Q: The target is chaperone protein DnaJ: MSDHYTTLGLNSSATLADVKKAFRQQASLWHPDKNAAPEAAARFRALQQAYEVLTDNDQRQAYDENRRRNLLDDPQATASEIWQHYFERVLDPSSRSAT

The starting minibinder is: SLSRREILKKVAMAIMKNANKPLVKLLSKLKEKKSKKEIKKALKELKKVIKKTIKKNKKKYGLSKKEADDLYNLLVEDIEEVVDFHLA

The predicted pose of the binder on its target:
């Protein structure tokens, strides 16, 4: 996965606080010191990269601008990303719950 | 019987099945830098397909007005954000 938002399980409207919370939760699960799965180190590195970009205002702004521009390079792929984001929001129990 | 989550998933899948071709067409027009008029027409046709699919599935599964509105707005919000960015 090359999208920093999906790496953290977030959408592009996520706040800075959402990014920090998602990183701590995911980093705890995939930390290679406590997770022996062969993919743990790679997943942890991807989480760190997503965190670095999305918590720095300038890097996040540049990332979001480039992401939007690159979305039109392949209209079929862009449609797939729109559908993926849509399904995540429709099926997100927090959007229909006060908890 | 189907849970509410399973119903919403089925309706979202029906929307995707019907609206994917118009969505790809709209995105292709944006890539090709077609006129604002052509892009707005394609967007209007896409919204029409989405609305018709939701109306049919609202009756089929007994969706509330809020559920139908959420299904429409969550999708159209993202589509319009892409269109507005590229038309600005």
């Amino acid at each position: 996965m090359s999208d920093h938002y999906t790496t953290l399980g977030l959408n592009s409207s996520a706040t800075l606080a959402d990014v920090k919370k998602a990183f701590r939760q995911q980093a705890s699960l995939w930390h290679p010191d406590k997770n022996a799965a062969p993919e743990a180190a790679a997943r942890f590195r991807a989480l760190q990269q997503a965190y670095e970009v999305l918590t720095d205002n300038d890097q996040r702004q540049a990332y979001d601008e480039n992401r939007r521009r690159n979305l039109l390079d392949d209209p079929q792929a862009t449609a797939s990303e729109i559908w993926q984001h849509y399904f995540e929001r429709v099926l997100d129990p927090s959007s229909r719950s006060a908890t | 019987s189907l849970s509410r989550r399973e119903i919403l998933k089925k309706v979202a899948m029906a929307i995707m099945k019907n609206a994917n071709k118009p969505l790809v067409k709209l995105l292709s027009k944006l890539k090709e830098k077609k006129s604002k008029k052509e892009i707005k027409k394609a967007l209007k046709e896409l919204k029409k397909v989405i609305k018709k699919t939701i109306k049919k599935n609202k009756k089929k599964y007994g969706l509330s007005k809020k559920e139908a509105d959420d299904l429409y707005n969550l999708l159209v919000e993202d589509i319009e954000e892409v269109v507005d960015f590229h038309l600005a």

A: All structures and binding effects here are computed rather than measured.

Q: In the binder, is p.His86Leu a good idea or a bad idea for binding?

A: A good idea: predicted affinity rises sharply. In the binder's third helix, His86 rests against target Leu72, whereas Leu86 reaches target Arg68, Leu71 and Leu72. A nonpolar side chain probably suits these leucines and arginine's hydrocarbon stem. Binder Phe85 also gains target Ser12 and Asp64, while binder Leu30 loses target Leu72. The substitution is carried forward.

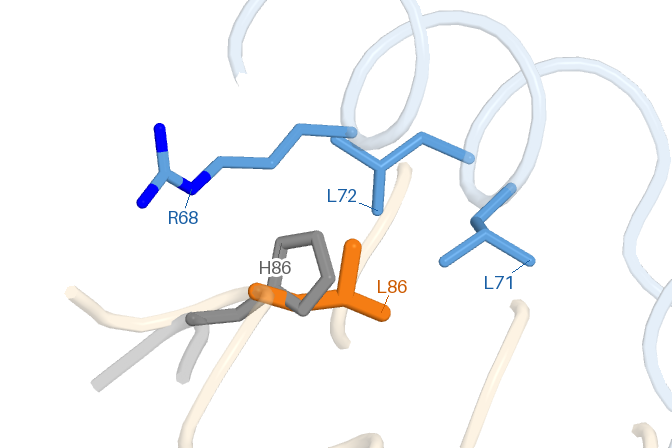
Binder p.His86Leu, with the old side chain gray, the new one orange, and target Arg68, Leu71 and Leu72 blue. In every panel, a dashed line is a polar contact in that particular model; the discussion ignores those that don't recur across predictions.

Q: Does p.Ile15Leu make the modelled binder stickier?

A: No, it is predicted to be about as sticky as the best design so far. Either isomer at this first-helix position lies against target Trp83 and Tyr86, so the branching seems unimportant. The binder keeps Ile15.

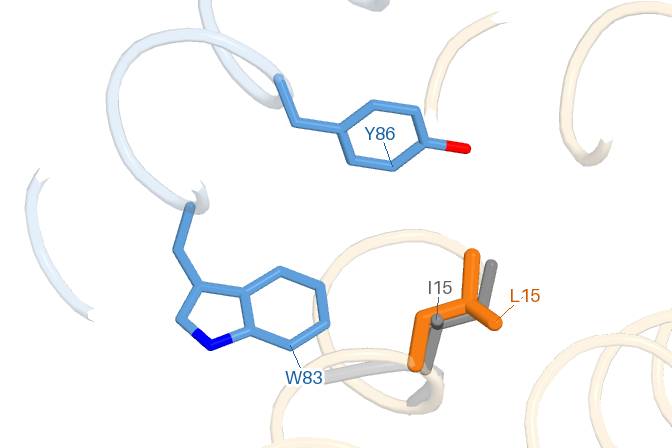
Binder p.Ile15Leu beside target Trp83 and Tyr86.

Q: Is p.Ala88Asp worth pursuing for binding?

A: No, computed binding is essentially unchanged. The binder's terminal alanine only grazes target Arg68, while aspartate forms a salt bridge with it. At a chain end, mobility and competition from water may cancel the benefit. The binder keeps Ala88.

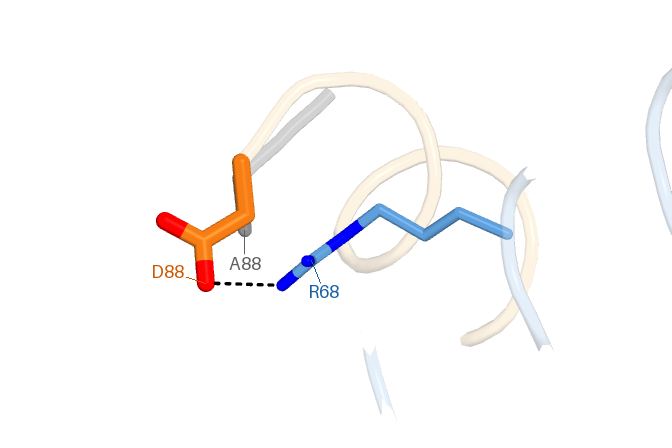
Binder p.Ala88Asp beside target Arg68.

Q: What about p.Lys9Pro with p.Leu23Glu: good idea or bad?

A: Bad; predicted binding drops steeply, and neither is kept. Binder Pro9 still touches target Leu91, but proline may distort the first helix. Binder Glu23 hydrogen-bonds to target Trp83, yet brings a charge where leucine fits against target Ala79, Ile82 and Trp83, a nonpolar patch. Either substitution could be responsible.

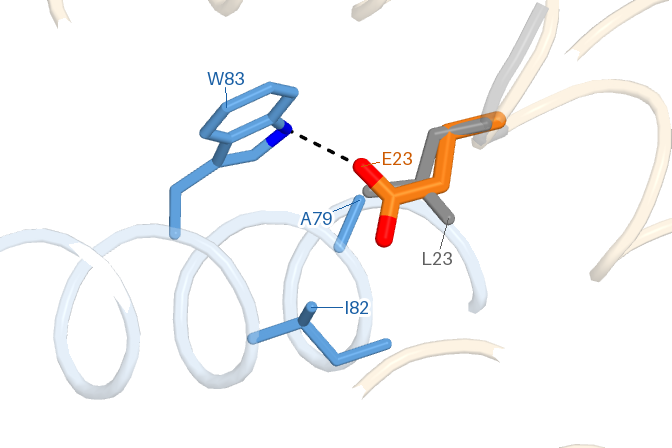
Binder p.Leu23Glu with target Ala79, Ile82 and Trp83.

Q: Do p.Asp78Asn and p.Glu81Asp make the modelled binder stickier?

A: Yes, it is predicted to be stickier, and both third-helix substitutions are carried forward. Binder Asp81 retains glutamate's hydrogen bonds to target Ser12 and adds contact with target Asn11. Binder Asn78 gives up aspartate's hydrogen bond to target His85 and salt bridge with target Arg89. The shorter acid may fit better, or removing a charge may lower the cost of shedding water, but this trial cannot apportion credit.

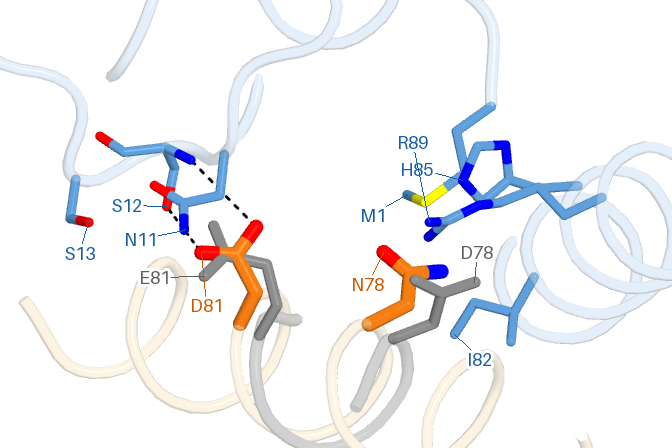
Binder p.Asp78Asn and p.Glu81Asp with target Asn11, Ser12, His85 and Arg89.

Q: Is p.Leu71Met worth pursuing?

A: Not for binding, which is predicted to stay level. In the binder's third helix, either residue touches target Val90 and hydrogen-bonds through its backbone to target Tyr86. Methionine seems an equivalent nonpolar filler, and the binder keeps Leu71.

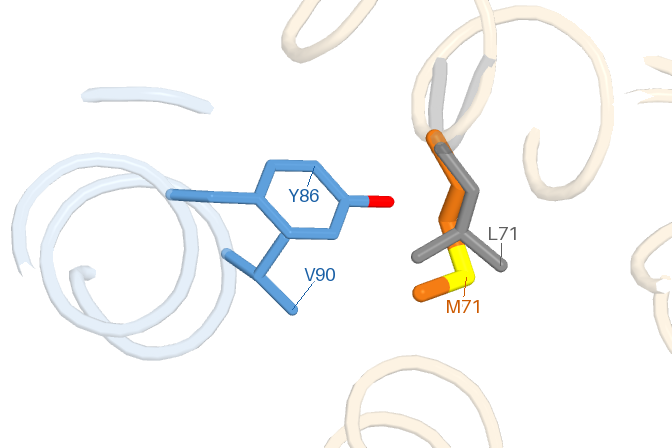
Binder p.Leu71Met beside target Tyr86 and Val90.

Q: Is combining p.Phe85Leu and p.Leu86Ile a good idea or a bad one?

A: A bad one; computed binding falls far below the best design so far, and both are discarded. Binder Ile86 retains leucine's partners, but binder Leu85 loses phenylalanine's packing and backbone hydrogen bond with target Arg68. That suggests the large ring matters, although isoleucine's weaker preference for helices could contribute.

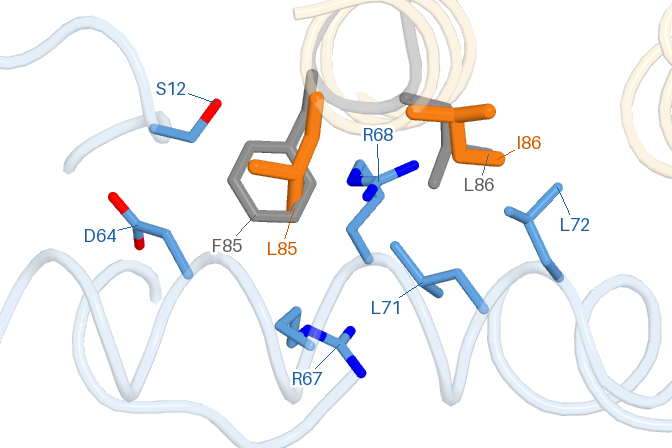
Binder p.Phe85Leu and p.Leu86Ile with target Ser12, Asp64, Arg67, Arg68, Leu71 and Leu72.

Q: Is the binder expected to be stickier with p.Lys31Met and p.Phe85His?

A: No, it is expected to be far less sticky, so neither stays. In the first helix, binder Met31 lies along target Leu72 to Pro75 but lacks lysine's hydrogen bond to the target Asp73 backbone. Binder His85 loses phenylalanine's contacts with target Ser12, Asp64, Arg67, Arg68 and Leu71, and neighboring binder Leu86 loses the last two as well. The smaller, more polar ring plausibly unsettles this patch, though its effect is not isolated.

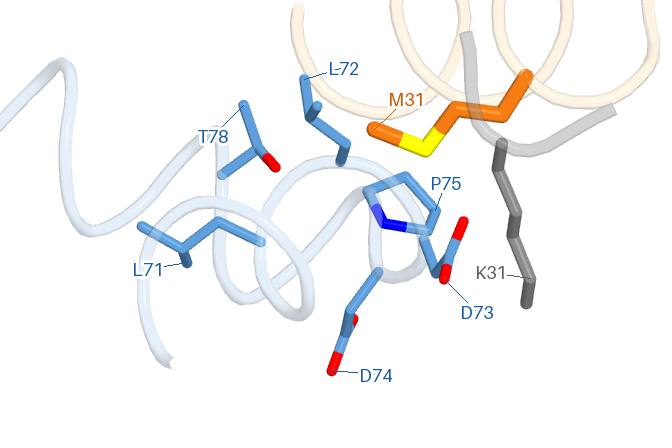
Binder p.Lys31Met with target Leu72, Asp73, Asp74 and Pro75.

Q: Does p.Gly62Asp merit pursuing?

A: Not for predicted binding, which hardly moves. Neither residue in this binder loop makes lasting contact with the target, so glycine stays.

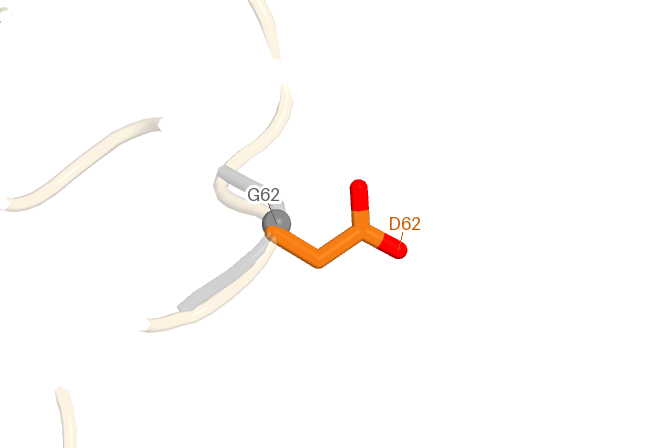
Binder p.Gly62Asp, with no target residue near enough to draw.

Q: And p.Lys66His: good idea or bad?

A: Neither, really; modelled binding holds steady. Binder Lys66, in the third helix, hydrogen-bonds to the backbone of target Ser97 and touches target Thr99, while histidine only brushes them. The target's tail may be too flexible to offer much grip. Lysine stays.

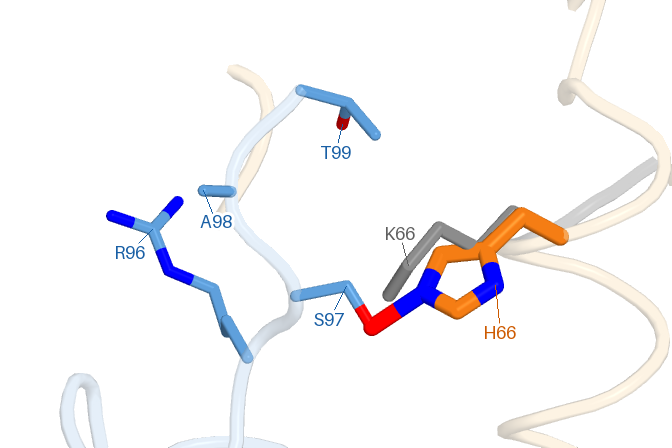
Binder p.Lys66His near target Ser97 and Thr99.

Q: Do p.Ala19Val and p.Leu27Thr increase predicted stickiness?

A: No, predicted stickiness falls greatly, and both first-helix substitutions are dropped. Binder Val19 touches target Trp83, as alanine does, but its bulk may crowd the ring. Binder Thr27 retains target Pro75 and Thr78 and hydrogen-bonds to the proline's backbone, yet loses leucine's contact with target Ala79. Crowding, reduced nonpolar coverage or both could explain the result.

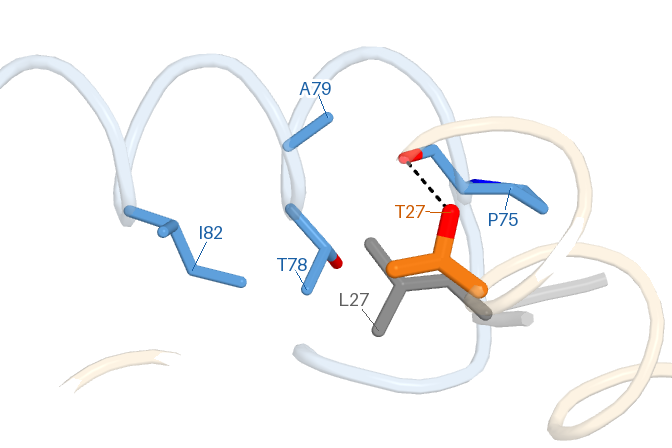
Binder p.Leu27Thr with target Pro75, Thr78 and Ala79.

Q: Is the p.Ile15Asn variant worth pursuing?

A: Not for binding; the prediction is about the same. Binder Asn15 trades isoleucine's packing against target Trp83 and Tyr86 for a hydrogen bond to that tyrosine, and binder Ala12 gains target Val90. These changes may offset each other. Isoleucine stays.

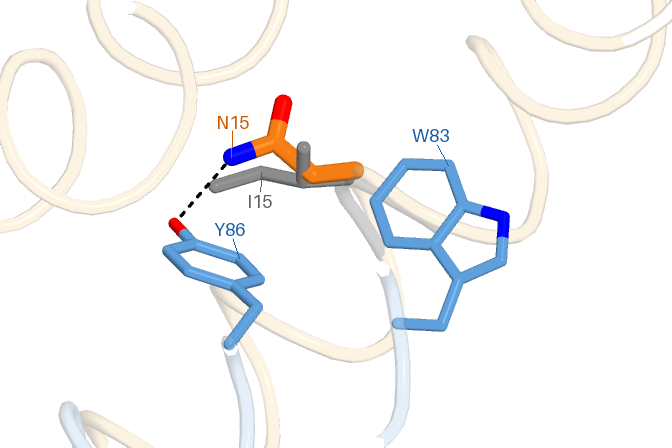
Binder p.Ile15Asn beside target Trp83 and Tyr86.

Q: Is p.Arg5Ser plus p.Lys66Glu a good idea or a bad one?

A: Neither; computed binding is steady, and the pair is left behind. Binder Ser5, early in the first helix, largely loses arginine's contact with target Leu91. Binder Glu66 touches target Ser97 without lysine's hydrogen bond. Tolerance of this charge reversal again suggests that this contact with the tail contributes little.

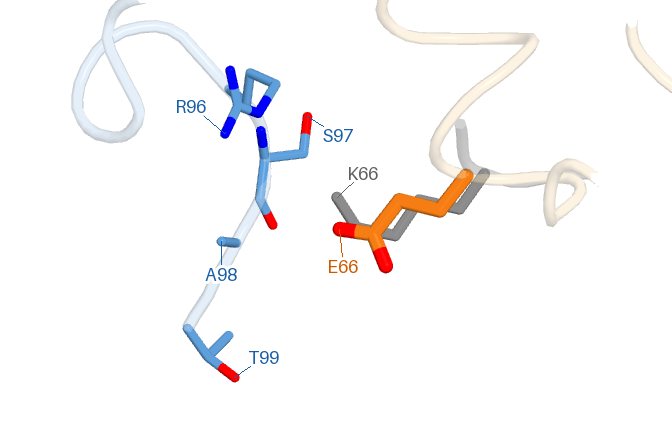
Binder p.Lys66Glu near target Arg96, Ser97 and Thr99.

Q: Do p.Val24Ile and p.Leu75Tyr make the modelled binder stickier?

A: No, much less sticky by prediction, so neither is retained. Binder Ile24 preserves valine's contact with target Gln76. In the third helix, binder Tyr75 keeps leucine's partners, target Trp83 and Tyr86, and adds target Val90. However, binder Ala12 and Ile15 lose target Tyr86, and binder Met16 loses target Phe87. The bulky tyrosine may disturb the first helix's fit, though the two substitutions are not separated.

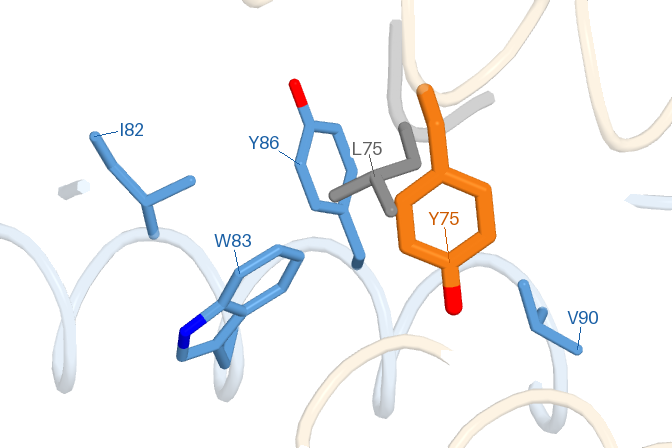
Binder p.Leu75Tyr with target Trp83, Tyr86 and Val90.

Q: Is p.Leu30Tyr with p.Leu86Ala worth pursuing?

A: No, it is predicted to bind far worse and is set aside. Binder position 30, in the first helix, only skims target Leu72 with either residue. Binder Ala86 loses leucine's close packing against target Arg68, Leu71 and Leu72, making its short side chain the likelier cause.

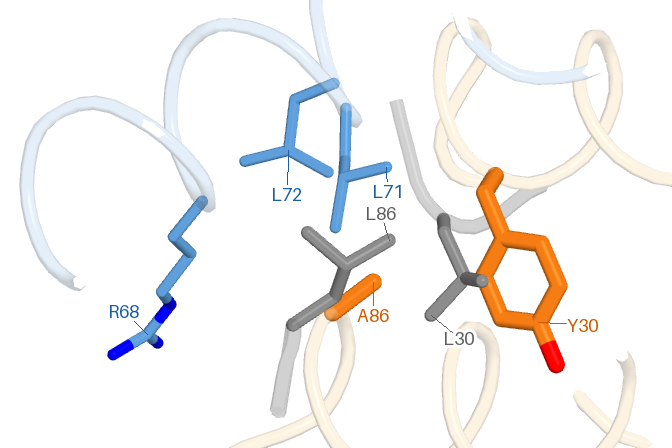
Binder p.Leu30Tyr and p.Leu86Ala with target Arg68, Leu71 and Leu72.

Q: How about p.Leu8Thr and p.Leu30Ala: good idea or bad?

A: Bad; predicted binding drops, and neither first-helix substitution stays. Binder Thr8 makes closer contact with target Val90 than leucine does, while binder Leu74 loses that partner. Binder position 30 remains marginal to target Leu72. These contacts do not clearly explain the decline.

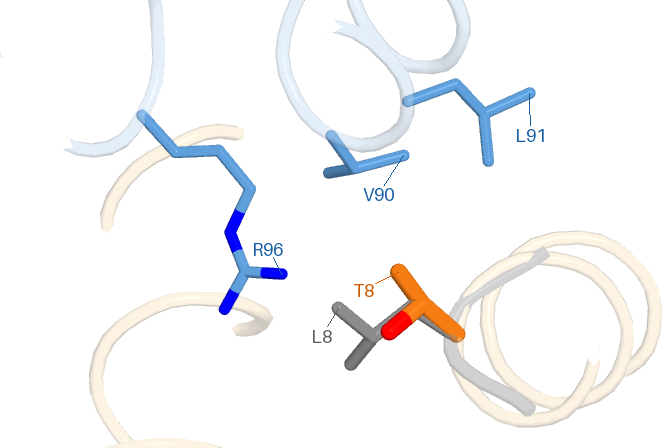
Binder p.Leu8Thr near target Val90, Leu91 and Arg96.

Q: Are p.Lys31Pro and p.Leu75Ala predicted to make it stickier?

A: No, it is predicted to be less sticky, and both are discarded. Binder Pro31 keeps target Leu72 but loses target Pro75 and the hydrogen bond to target Asp73. Binder Ala75 still touches target Tyr86 but no longer reaches target Trp83. Lost packing and helix strain from proline could both contribute.

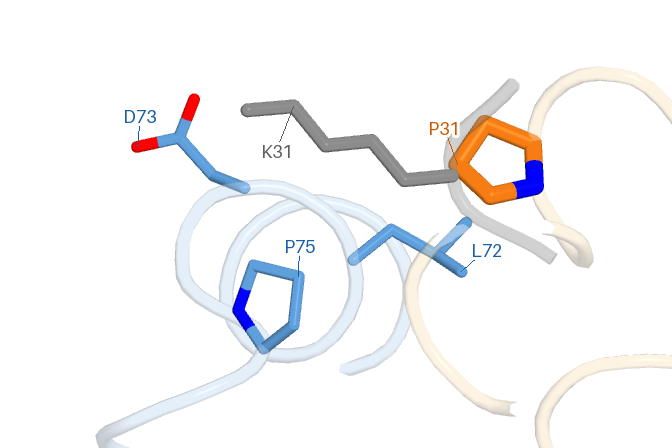
Binder p.Lys31Pro with target Leu72, Asp73 and Pro75.

Q: Is p.Arg5Met with p.Asn20Gln worth pursuing?

A: Not for binding, where the prediction roughly matches the best design so far. Binder Met5 keeps target Leu91 and adds target Pro93. In the same helix, binder Gln20 retains asparagine's hydrogen bond to target Trp83 and adds one to target Gln76, but loses packing against the tryptophan. The exchanges may balance, and neither is adopted.

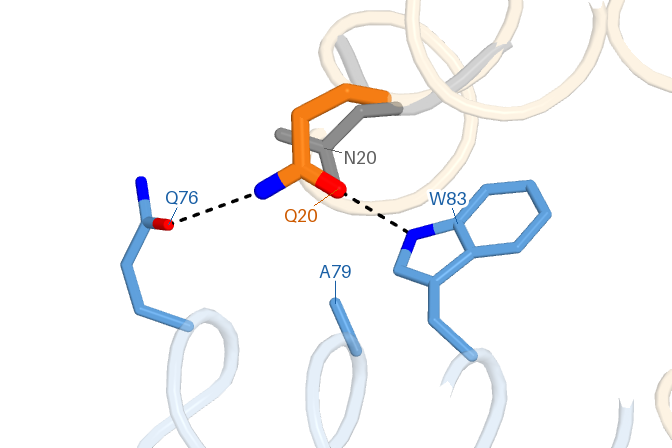
Binder p.Asn20Gln with target Gln76, Ala79 and Trp83.

Q: Which design is best overall?

A: The one carrying p.Asp78Asn, p.Glu81Asp and p.His86Leu. It is predicted to bind far better than the start, with a confidently modelled interface.

Its sequence is: SLSRREILKKVAMAIMKNANKPLVKLLSKLKEKKSKKEIKKALKELKKVIKKTIKKNKKKYGLSKKEADDLYNLLVENIEDVVDFLLA

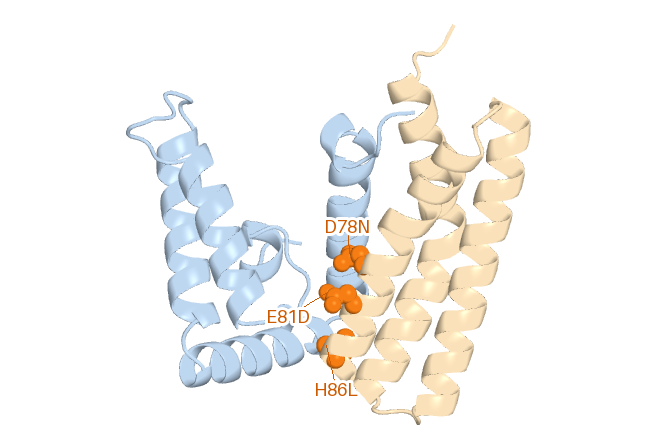
The whole final complex, with the target pale blue, the binder pale orange and side chains differing from the start as orange spheres.

Q: What does this target want from a binder?

A: The predictions favor well-fitted nonpolar side chains on two patches. Around target Arg68, Leu71 and Leu72, they favor binder Leu86, the only substitution that helps when tried alone, beside the large ring of binder Phe85. Nearby, they favor neutral Asn78 together with the short acid Asp81 on the binder, the latter hydrogen-bonding to target Ser12.

Along target Pro75, Ala79, Ile82, Trp83 and Tyr86, the favored binder keeps aliphatic Leu23, Leu27 and Leu75 and small Ala19, with its Lys31 reaching the target backbone. Binder positions 5, 15, 62, 66, 71 and 88 tolerate the replacements tried, and an added salt bridge or hydrogen bond does not guarantee a predicted gain.

The predictions argue against shrinking binder positions 85 or 86, putting charge at 23 or polarity at 27, making 75 much larger or smaller, and placing proline in the first helix. Those cautions come from paired substitutions, so each remains an inference.